Substitutions in a nanobody against a bacterial DUF1795 protein

The target is a bacterial protein containing a DUF1795 domain. Its site is made mostly of loops, rich in acidic side chains, together with a few strand residues.

Target sequence: MSKSYEGDGLQFQYPTSWTLEREENENGWGITIQSPGTAFVLIVCDQDMPDSEELADATLQALKNDYPGLEFDPVIEDLCGQPSVGHNIQFFSLDLGNSCKTRCVYSQEGTILILSQVSDLEIEKYGPAMQALSSSLKIDDE

Starting nanobody: QVQLVESGGGLVQAEGSLRLSCLVSGDIFSKSPLGWYRQAPGKQREFVARITARGSIKYADSVRGRFTISKDNSKKTLYLQMGSLQPEDTAVYYCRLVRRASYWGQGTQVTVSS

Here is the predicted structure of the unmutated complex.
Amino acid sequence: MSKSYEGDGLQFQYPTSWTLEREENENGWGITIQSPGTAFVLIVCDQDMPDSEELADATLQALKNDYPGLEFDPVIEDLCGQPSVGHNIQFFSLDLGNSCKTRCVYSQEGTILILSQVSDLEIEKYGPAMQALSSSLKIDDE
Amino acid sequence: QVQLVESGGGLVQAEGSLRLSCLVSGDIFSKSPLGWYRQAPGKQREFVARITARGSIKYADSVRGRFTISKDNSKKTLYLQMGSLQPEDTAVYYCRLVRRASYWGQGTQVTVSS
């Protein structure tokens, strides 16, 4: 079963068993959609309007500070009807491998970061739901 | 083919006021986040204020309470009303529009004499 989110110029669907929390600060807002396990999706609007590459690079650098041995590949692909930029990232935390994807796009309210992460042990369990959420994501463009 | 043209800069005494304008060519004005930035000699460009398409406003701490950002969608014009100006506000001021890329104006010089 799934729920729909509609607000902040966003629309997406996520599993009813996952928890959605929204935070707001002077720089914009963030939405965390957390599975019962290690999988989560983070959607952040930076209302200071960094370029999408700046936001992607700043996010990668923040992860490098926490995980100096991480590996990454830059990615350019279409998302939400527009080009996105970001990284596919692999790192270890407490001897467990993790897969993280970052993608940045523009919106009428600022620059959007979409970050999804899951432990390698749980990719089969939560991967389909993470993909379904991503596929359902729409950002107001008009 | 979006063009941004700033105007309203000049020389002003400390504690004075100026109003900057940024005229935007193109249909995307009302649907885009907009901002003002400034660059003093020898320094990096810094954020001053921004307004999103839905009207959310933020100011840099150094200008909050003295500067006011606004826009007029019918005139496709972004404004920055600057009050209580200080010599530290001396800079080239740039307007910016973001829609799938950043678009910048040419800049307008503001000089505040002590």
């Amino acid at each position: 079963m799934s729920k729909s989110y509609e607000g902040d110029g966003l629309q997406f669907q996520y599993p009813t068993s996952w928890t959605l929390e929204r935070e707001e600060n002077e720089n914009g807002w963030g939405i965390t959609i957390q599975s019962p396990g290690t999988a989560f999706v983070l959607i952040v609007c930076d209302q200071d309007m960094p370029d999408s590459e700046e936001l992607a690079d700043a996010t990668l650098q923040a992860l490098k500070n926490d995980y100096p041995g991480l590996e990454f590949d830059p990615v350019i692909e279409d998302l939400c009807g527009q080009p996105s930029v970001g990284h596919n990232i692999q790192f270890f935390s407490l001897d467990l491998g993790n897969s993280c994807k970052t993608r940045c796009v523009y919106s009428q309210e600022g620059t959007i970061l979409i970050l999804s992460q899951v432990s390698d042990l749980e990719i089969e369990k939560y991967g389909p739901a993470m993909q379904a959420l991503s596929s359902s994501l729409k950002i107001d463009d008009e | 083919q979006v063009q941004l043209v700033e105007s309203g800069g000049g020389l002003v005494q400390a504690e004075g006021s100026l109003r900057l304008s940024c005229l935007v060519s193109g249909d995307i004005f009302s649907k885009s986040p907009l901002g003002w930035y400034r660059q003093a000699p020898g320094k990096q460009r810094e954020f001053v204020a921004r307004i999103t398409a839905r009207g959310s406003i933020k100011y840099a701490d150094s200008v909050r309470g003295r500067f006011t950002i606004s826009k007029d969608n019918s005139k496709k014009t972004l404004y920055l009303q600057m009050g209580s100006l200080q010599p530290e506000d001396t800079a080239v001021y740039y307007c910016r529009l973001v829609r799938r890329a950043s678009y910048w104006g040419q800049g307008t010089q503001v000089t505040v004499s002590s």

Every structure and outcome here comes from computation, and none from measurement. Residues are numbered sequentially along each chain, without an antibody numbering scheme. Each trial makes one substitution in the parent, the best nanobody so far.

1. What does Ser56Leu do in CDR2? Prediction: It ranks worse than the parent. Serine only grazes the target's Gln47 and Glu109, and leucine grazes Gln47 alone. Such faint contacts explain little, though a hydrophobic side chain may be ill suited to this polar edge.

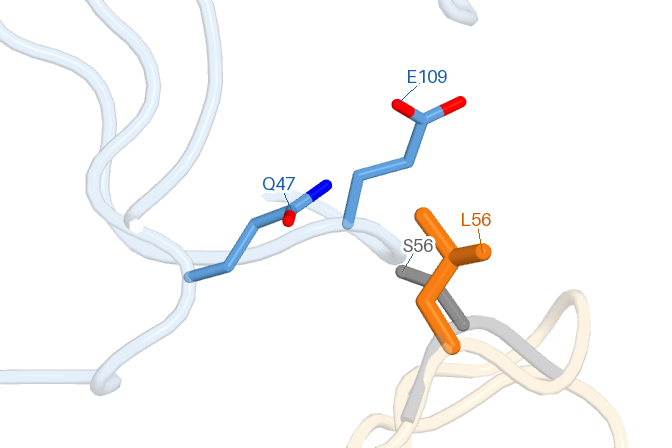
Ser56Leu beside target Gln47 and Glu109, with the old side chain in gray, the new one in orange and target residues in blue. Here and below, any dashes link polar atoms that lie close in one sampled model; a bond that most other predictions lack is treated as absent in the text.

2. How does Arg96Ser fare in CDR3? Prediction: The variant comes out far behind. Arginine lies against target Met49, hydrogen-bonds to its backbone and forms a salt bridge with target Asp51. Serine is uncharged and probably too short for these jobs, and the model finds no reliable placement for the nanobody.

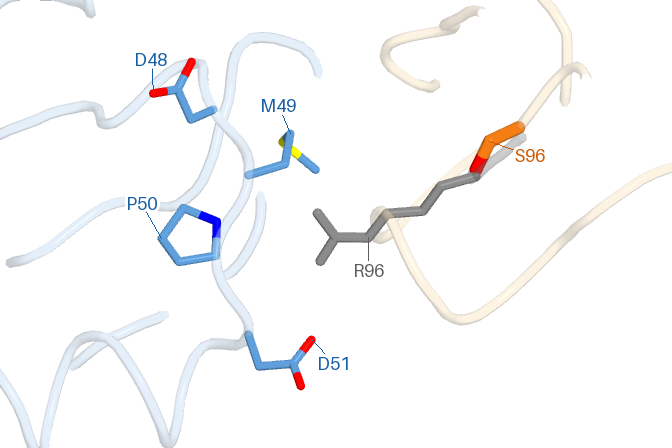
Arg96Ser with target Asp48, Met49, Pro50 and Asp51.

3. What follows when Pro33Phe puts an aromatic ring in CDR1? Prediction: The design underperforms in silico. Proline rests against target Met49 and Gln108, whereas phenylalanine keeps only Met49. Binder Arg50 also stops packing against target Gln47 and Met49, and binder Ser102 loses its hydrogen bond to target Asp51, suggesting that the larger ring disturbs the surrounding fit.

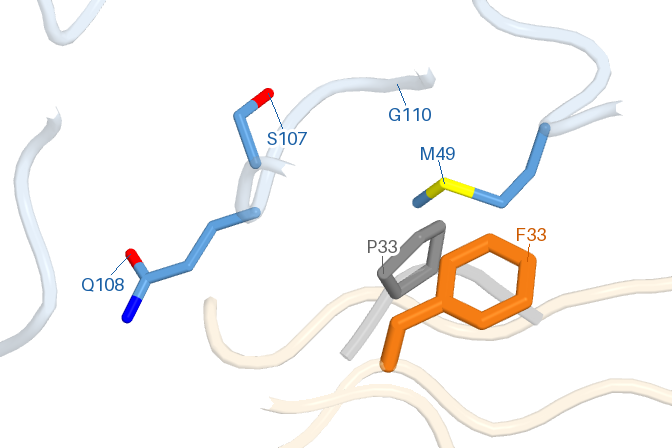
Pro33Phe with target Met49, Ser107, Gln108 and Gly110.

4. Where does Arg100Ser, in CDR3, leave the design? Prediction: Behind the parent. The salt bridge from arginine to target Asp141 is removed, and the modelled complex becomes uncertain. Charge pairing probably helps hold the target's acidic tail.

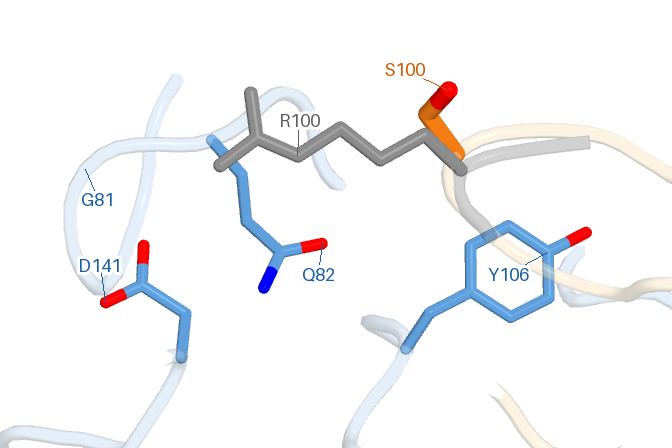
Arg100Ser with target Gly81, Gln82, Tyr106 and Asp141.

5. What is the effect of one more carbon in CDR3, through Val98Ile? Prediction: Isoleucine ranks worse. Valine makes hydrophobic contact with target Met49 and Tyr106. The space there may be too snug for a longer branch, but the variant gives no dependable structure in which to check.

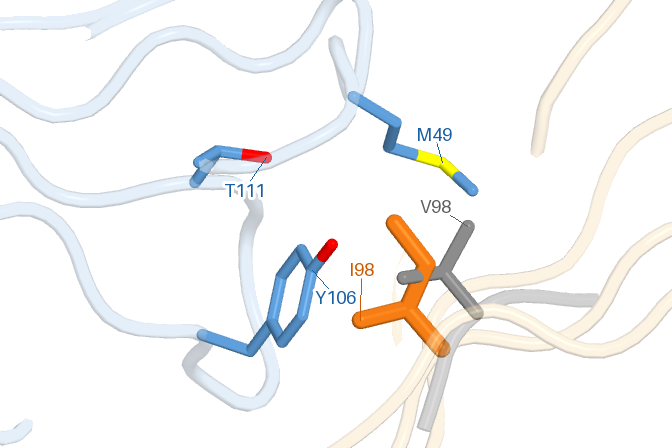
Val98Ile with target Met49, Tyr106 and Thr111.

6. What happens with an amide in CDR3, as in Arg96Asn? Prediction: It underperforms by a wide margin. Asparagine can form hydrogen bonds, but it lacks the charge that pairs with target Asp51 and the long chain that lies against target Met49. Those losses may be why no convincing complex emerges.

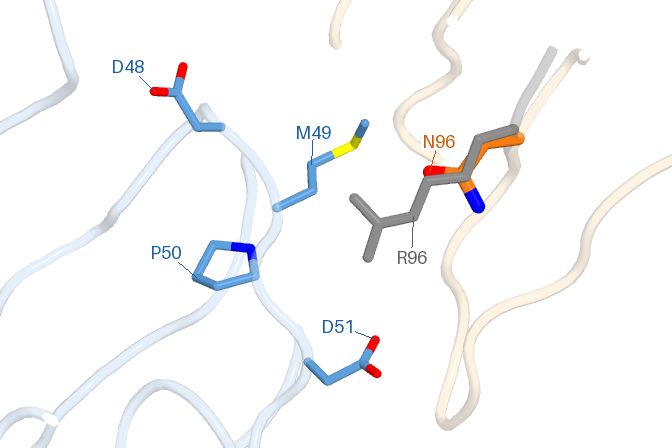
Arg96Asn with the target loop from Asp48 to Asp51.

7. How does Lys31Thr, in CDR1, compare with the parent? Prediction: It comes out behind. Lysine leans on target Glu142, and threonine keeps that contact while adding target Gln108. Elsewhere, binder Arg50 loses its packing with target Met49, and binder Arg99 its salt bridge with target Asp141. These losses, along with less positive charge near an acidic tail, may outweigh the local gain.

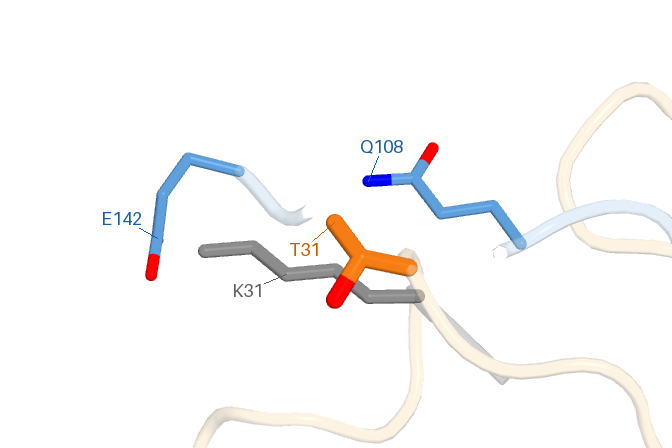
Lys31Thr with target Gln108 and Glu142.

8. What comes of Leu34Pro in CDR1? Prediction: The design ranks far worse. Leucine only brushes target Met49, yet with proline the nanobody cannot be placed with confidence. Proline restricts the backbone and removes an amide hydrogen, so the damage plausibly lies in the nanobody's own shape.

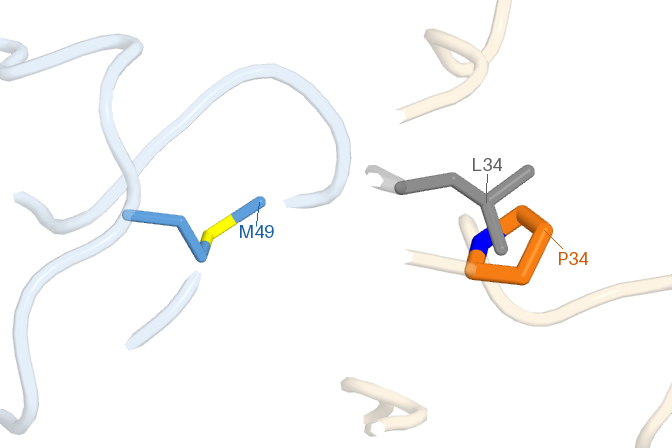
Leu34Pro near target Met49.

9. What if Thr52Ser removes a methyl group from CDR2? Prediction: The variant falls far behind the parent. Threonine sits against target Gln47 and Glu109 and hydrogen-bonds to the latter. Serine retains a hydroxyl, but yields no trustworthy binding arrangement. The methyl may both fill space and orient the hydroxyl toward its partner.

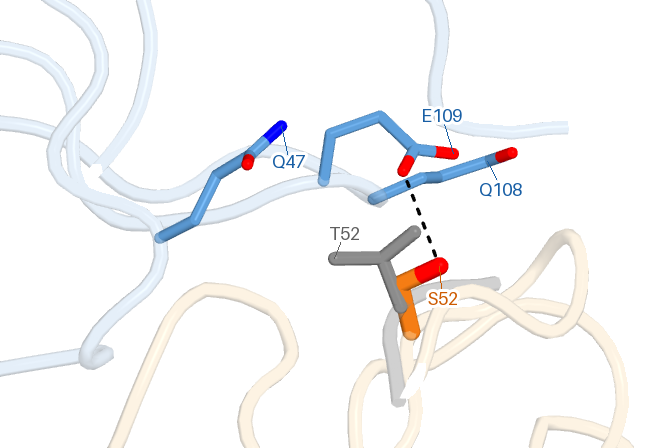
Thr52Ser with target Gln47, Gln108 and Glu109.

10. And what if Ala101Gly removes a methyl group from CDR3? Prediction: The variant comes out ahead, and becomes the parent. Alanine and glycine alike only skim target Tyr106, and binder Arg50 loses its hydrogen bond to the side chain of target Gln47. The contacts do not explain the gain; perhaps glycine lets the loop adopt a more comfortable backbone shape.

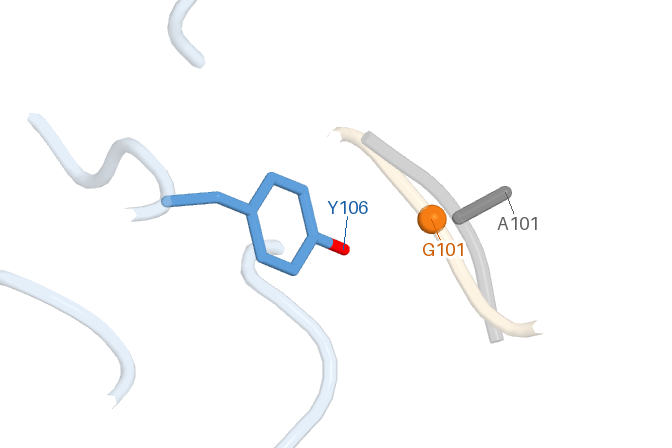
Ala101Gly near target Tyr106.

11. With Gly101 in place, what does the CDR3 charge reversal Arg99Asp do? Prediction: It ranks worse. Arginine hydrogen-bonds to the backbone of target Asp141, while aspartate makes no lasting contact with the target. Binder Arg100 also loses its salt bridge to that same residue. Repulsion from the acidic tail is a likely cause.

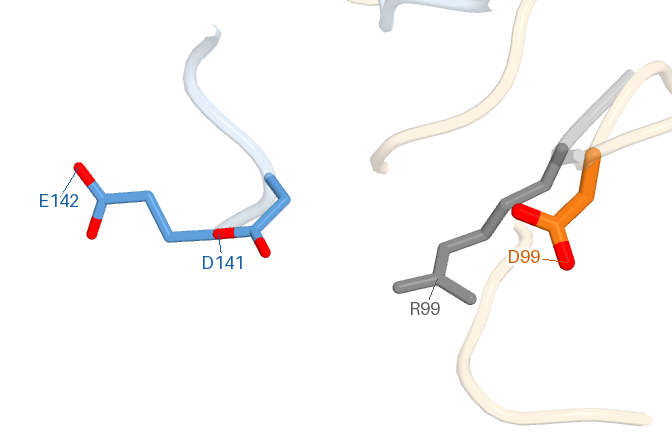
Arg99Asp with target Asp141 and Glu142.

12. How does Ser56Asn fare in CDR2? Prediction: It ranks about level with the parent, so serine stays. Both side chains make only glancing contact with target Gln47. Taken with the leucine trial, this suggests a peripheral position that accepts small polar residues more readily than a hydrophobic one.

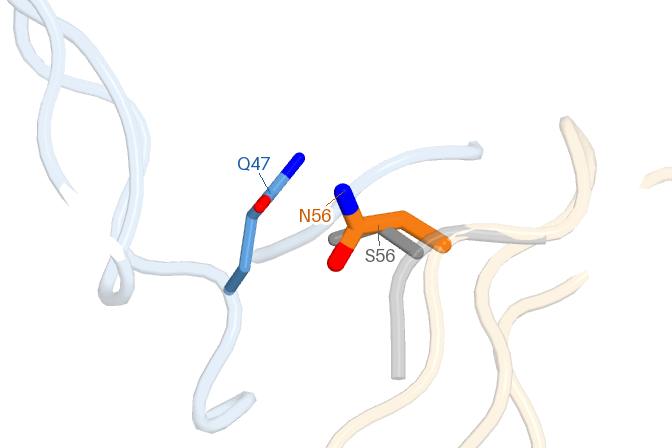
Ser56Asn near target Gln47.

13. What happens when Pro33Lys adds a positive charge to CDR1? Prediction: The design underperforms heavily in silico. Proline's fit against target Met49 and Gln108 is given up, and no reliable complex replaces it. Since phenylalanine also falls behind, compactness or backbone shape seems to matter here more than complementing the target's overall charge.

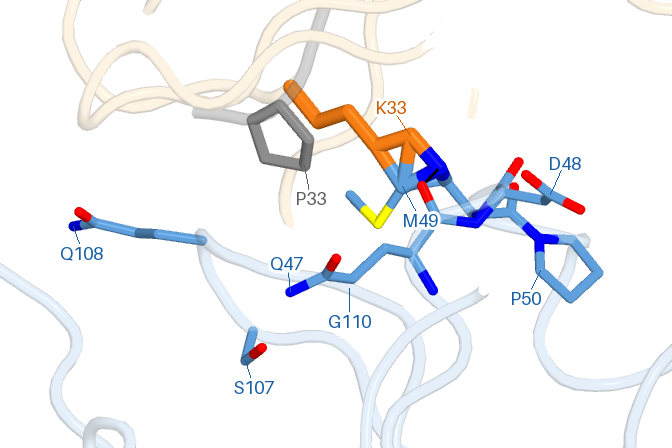
Pro33Lys among target residues including Asp48, Met49 and Gln108.

14. What does a branched hydrocarbon do in CDR2, as in Arg50Ile? Prediction: It ranks far worse. Arginine hydrogen-bonds to the backbone of target Gln47 and lies against both that residue and target Met49. Isoleucine's side chain cannot make such a bond, and the nanobody is modelled in a different orientation, with the new residue against target Pro83. Arginine appears to help fix where the nanobody sits.

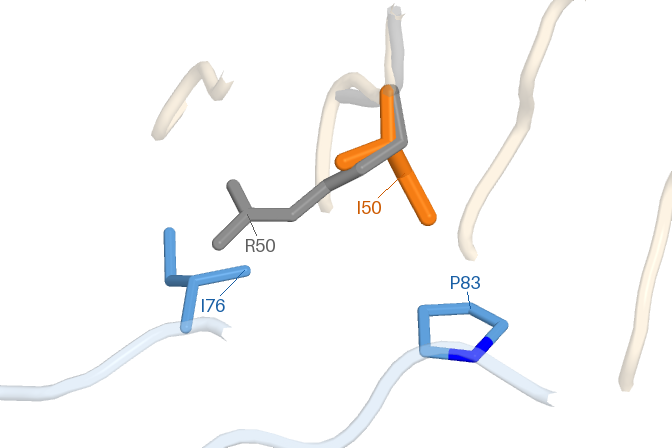
Arg50Ile with target Ile76 and Pro83, the old binder laid onto the new pose.

15. Where does Leu34Phe, in CDR1, place the design? Prediction: It comes out behind. Either side chain only just reaches target Met49. Binder Arg50 regains its hydrogen bond to the side chain of target Gln47, while binder Arg100 loses its packing against target Gln82. As with proline, the effect is probably indirect, acting through the nanobody's shape.

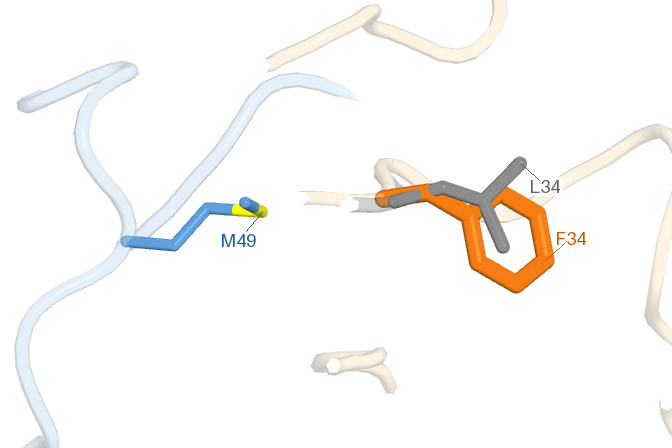
Leu34Phe near target Met49.

16. What follows when Arg99Tyr puts an aromatic ring in CDR3? Prediction: The design outperforms the parent in silico and is carried forward. Arginine's hydrogen bond to the backbone of target Asp141 gives way to one from tyrosine to that residue's side chain. Given the aspartate result, the position seems to favor a hydrogen-bond donor with enough reach, without needing a positive charge.

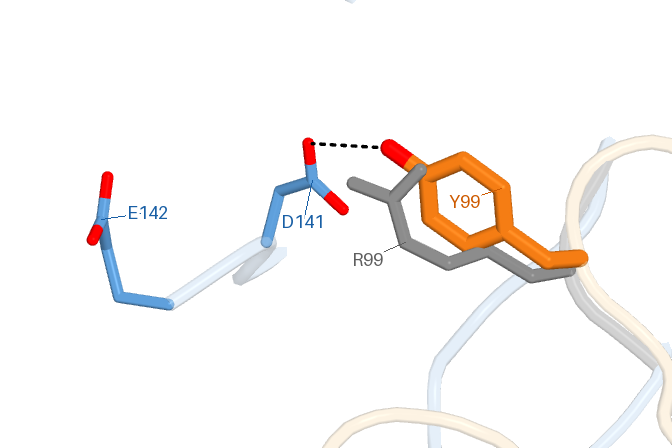
Arg99Tyr with target Asp141 and Glu142.

17. In a parent carrying Gly101 and Tyr99, how does Arg96Thr do? Prediction: It lands far behind. This CDR3 arginine still engages target Met49 and Asp51, and with threonine the nanobody's placement is unresolved. Serine, asparagine and threonine together suggest that a short polar group cannot replace arginine's length and charge.

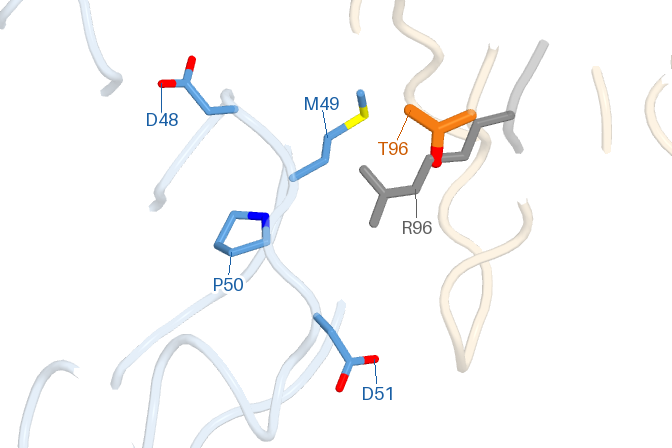
Arg96Thr with target Asp48, Met49, Pro50 and Asp51.

18. What is the effect of Arg50Ser in CDR2? Prediction: Serine ranks far worse. It still touches target Met49, but loses both the packing against target Gln47 and the hydrogen bond to its backbone. Isoleucine loses these too, which points to that grip as an important part of arginine's role.

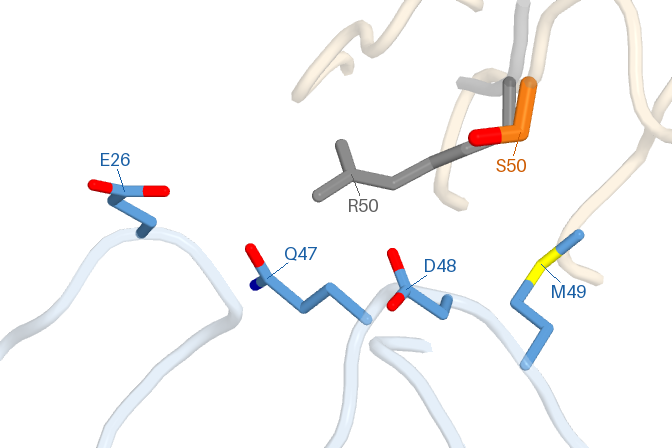
Arg50Ser with target Glu26, Gln47, Asp48 and Met49.

The best design is that of trial 16, combining Ala101Gly and Arg99Tyr. It comes out far ahead of the starting nanobody in the prediction, and its interface is modelled with confidence.

Final nanobody: QVQLVESGGGLVQAEGSLRLSCLVSGDIFSKSPLGWYRQAPGKQREFVARITARGSIKYADSVRGRFTISKDNSKKTLYLQMGSLQPEDTAVYYCRLVYRGSYWGQGTQVTVSS

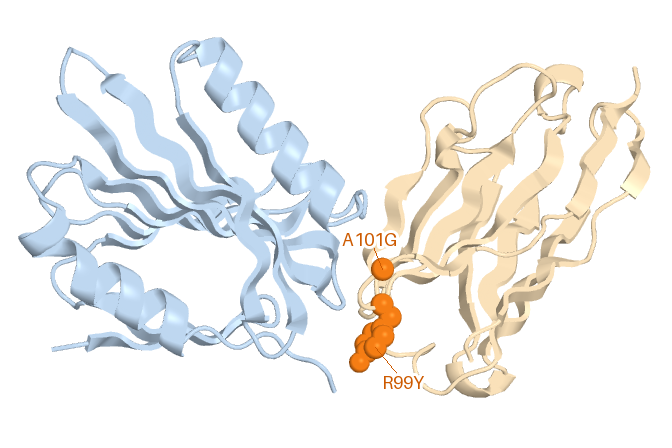
The final complex, with the target in pale blue, the binder in pale orange and the substitutions Arg99Tyr and Ala101Gly marked by orange spheres.

What, then, does this target want from a binder? The predictions favor close packing around target Met49, supplied by the binder's compact Pro33 and Val98 and its long Arg50 and Arg96. Both arginines also hydrogen-bond to the target's backbone, and Arg96 pairs with target Asp51. At binder position 52 they favor threonine, with its methyl as well as its hydroxyl, against target Glu109.

At the acidic tail, the predictions favor binder Arg100 for a salt bridge and binder Tyr99 for a hydrogen bond, both to target Asp141, with glycine next door at 101. Binder Arg54 and Lys58 form further modelled salt bridges with target Asp140 and Asp48 respectively, although no trial tests them.

The predictions disfavor shorter, neutral replacements for the binder's arginines at 50, 96 and 100, larger side chains at 33 and 98, and an acid at 99. They also count against threonine at 31, leucine at 56, and proline or phenylalanine at 34, where leucine seems to matter despite scarcely meeting the target.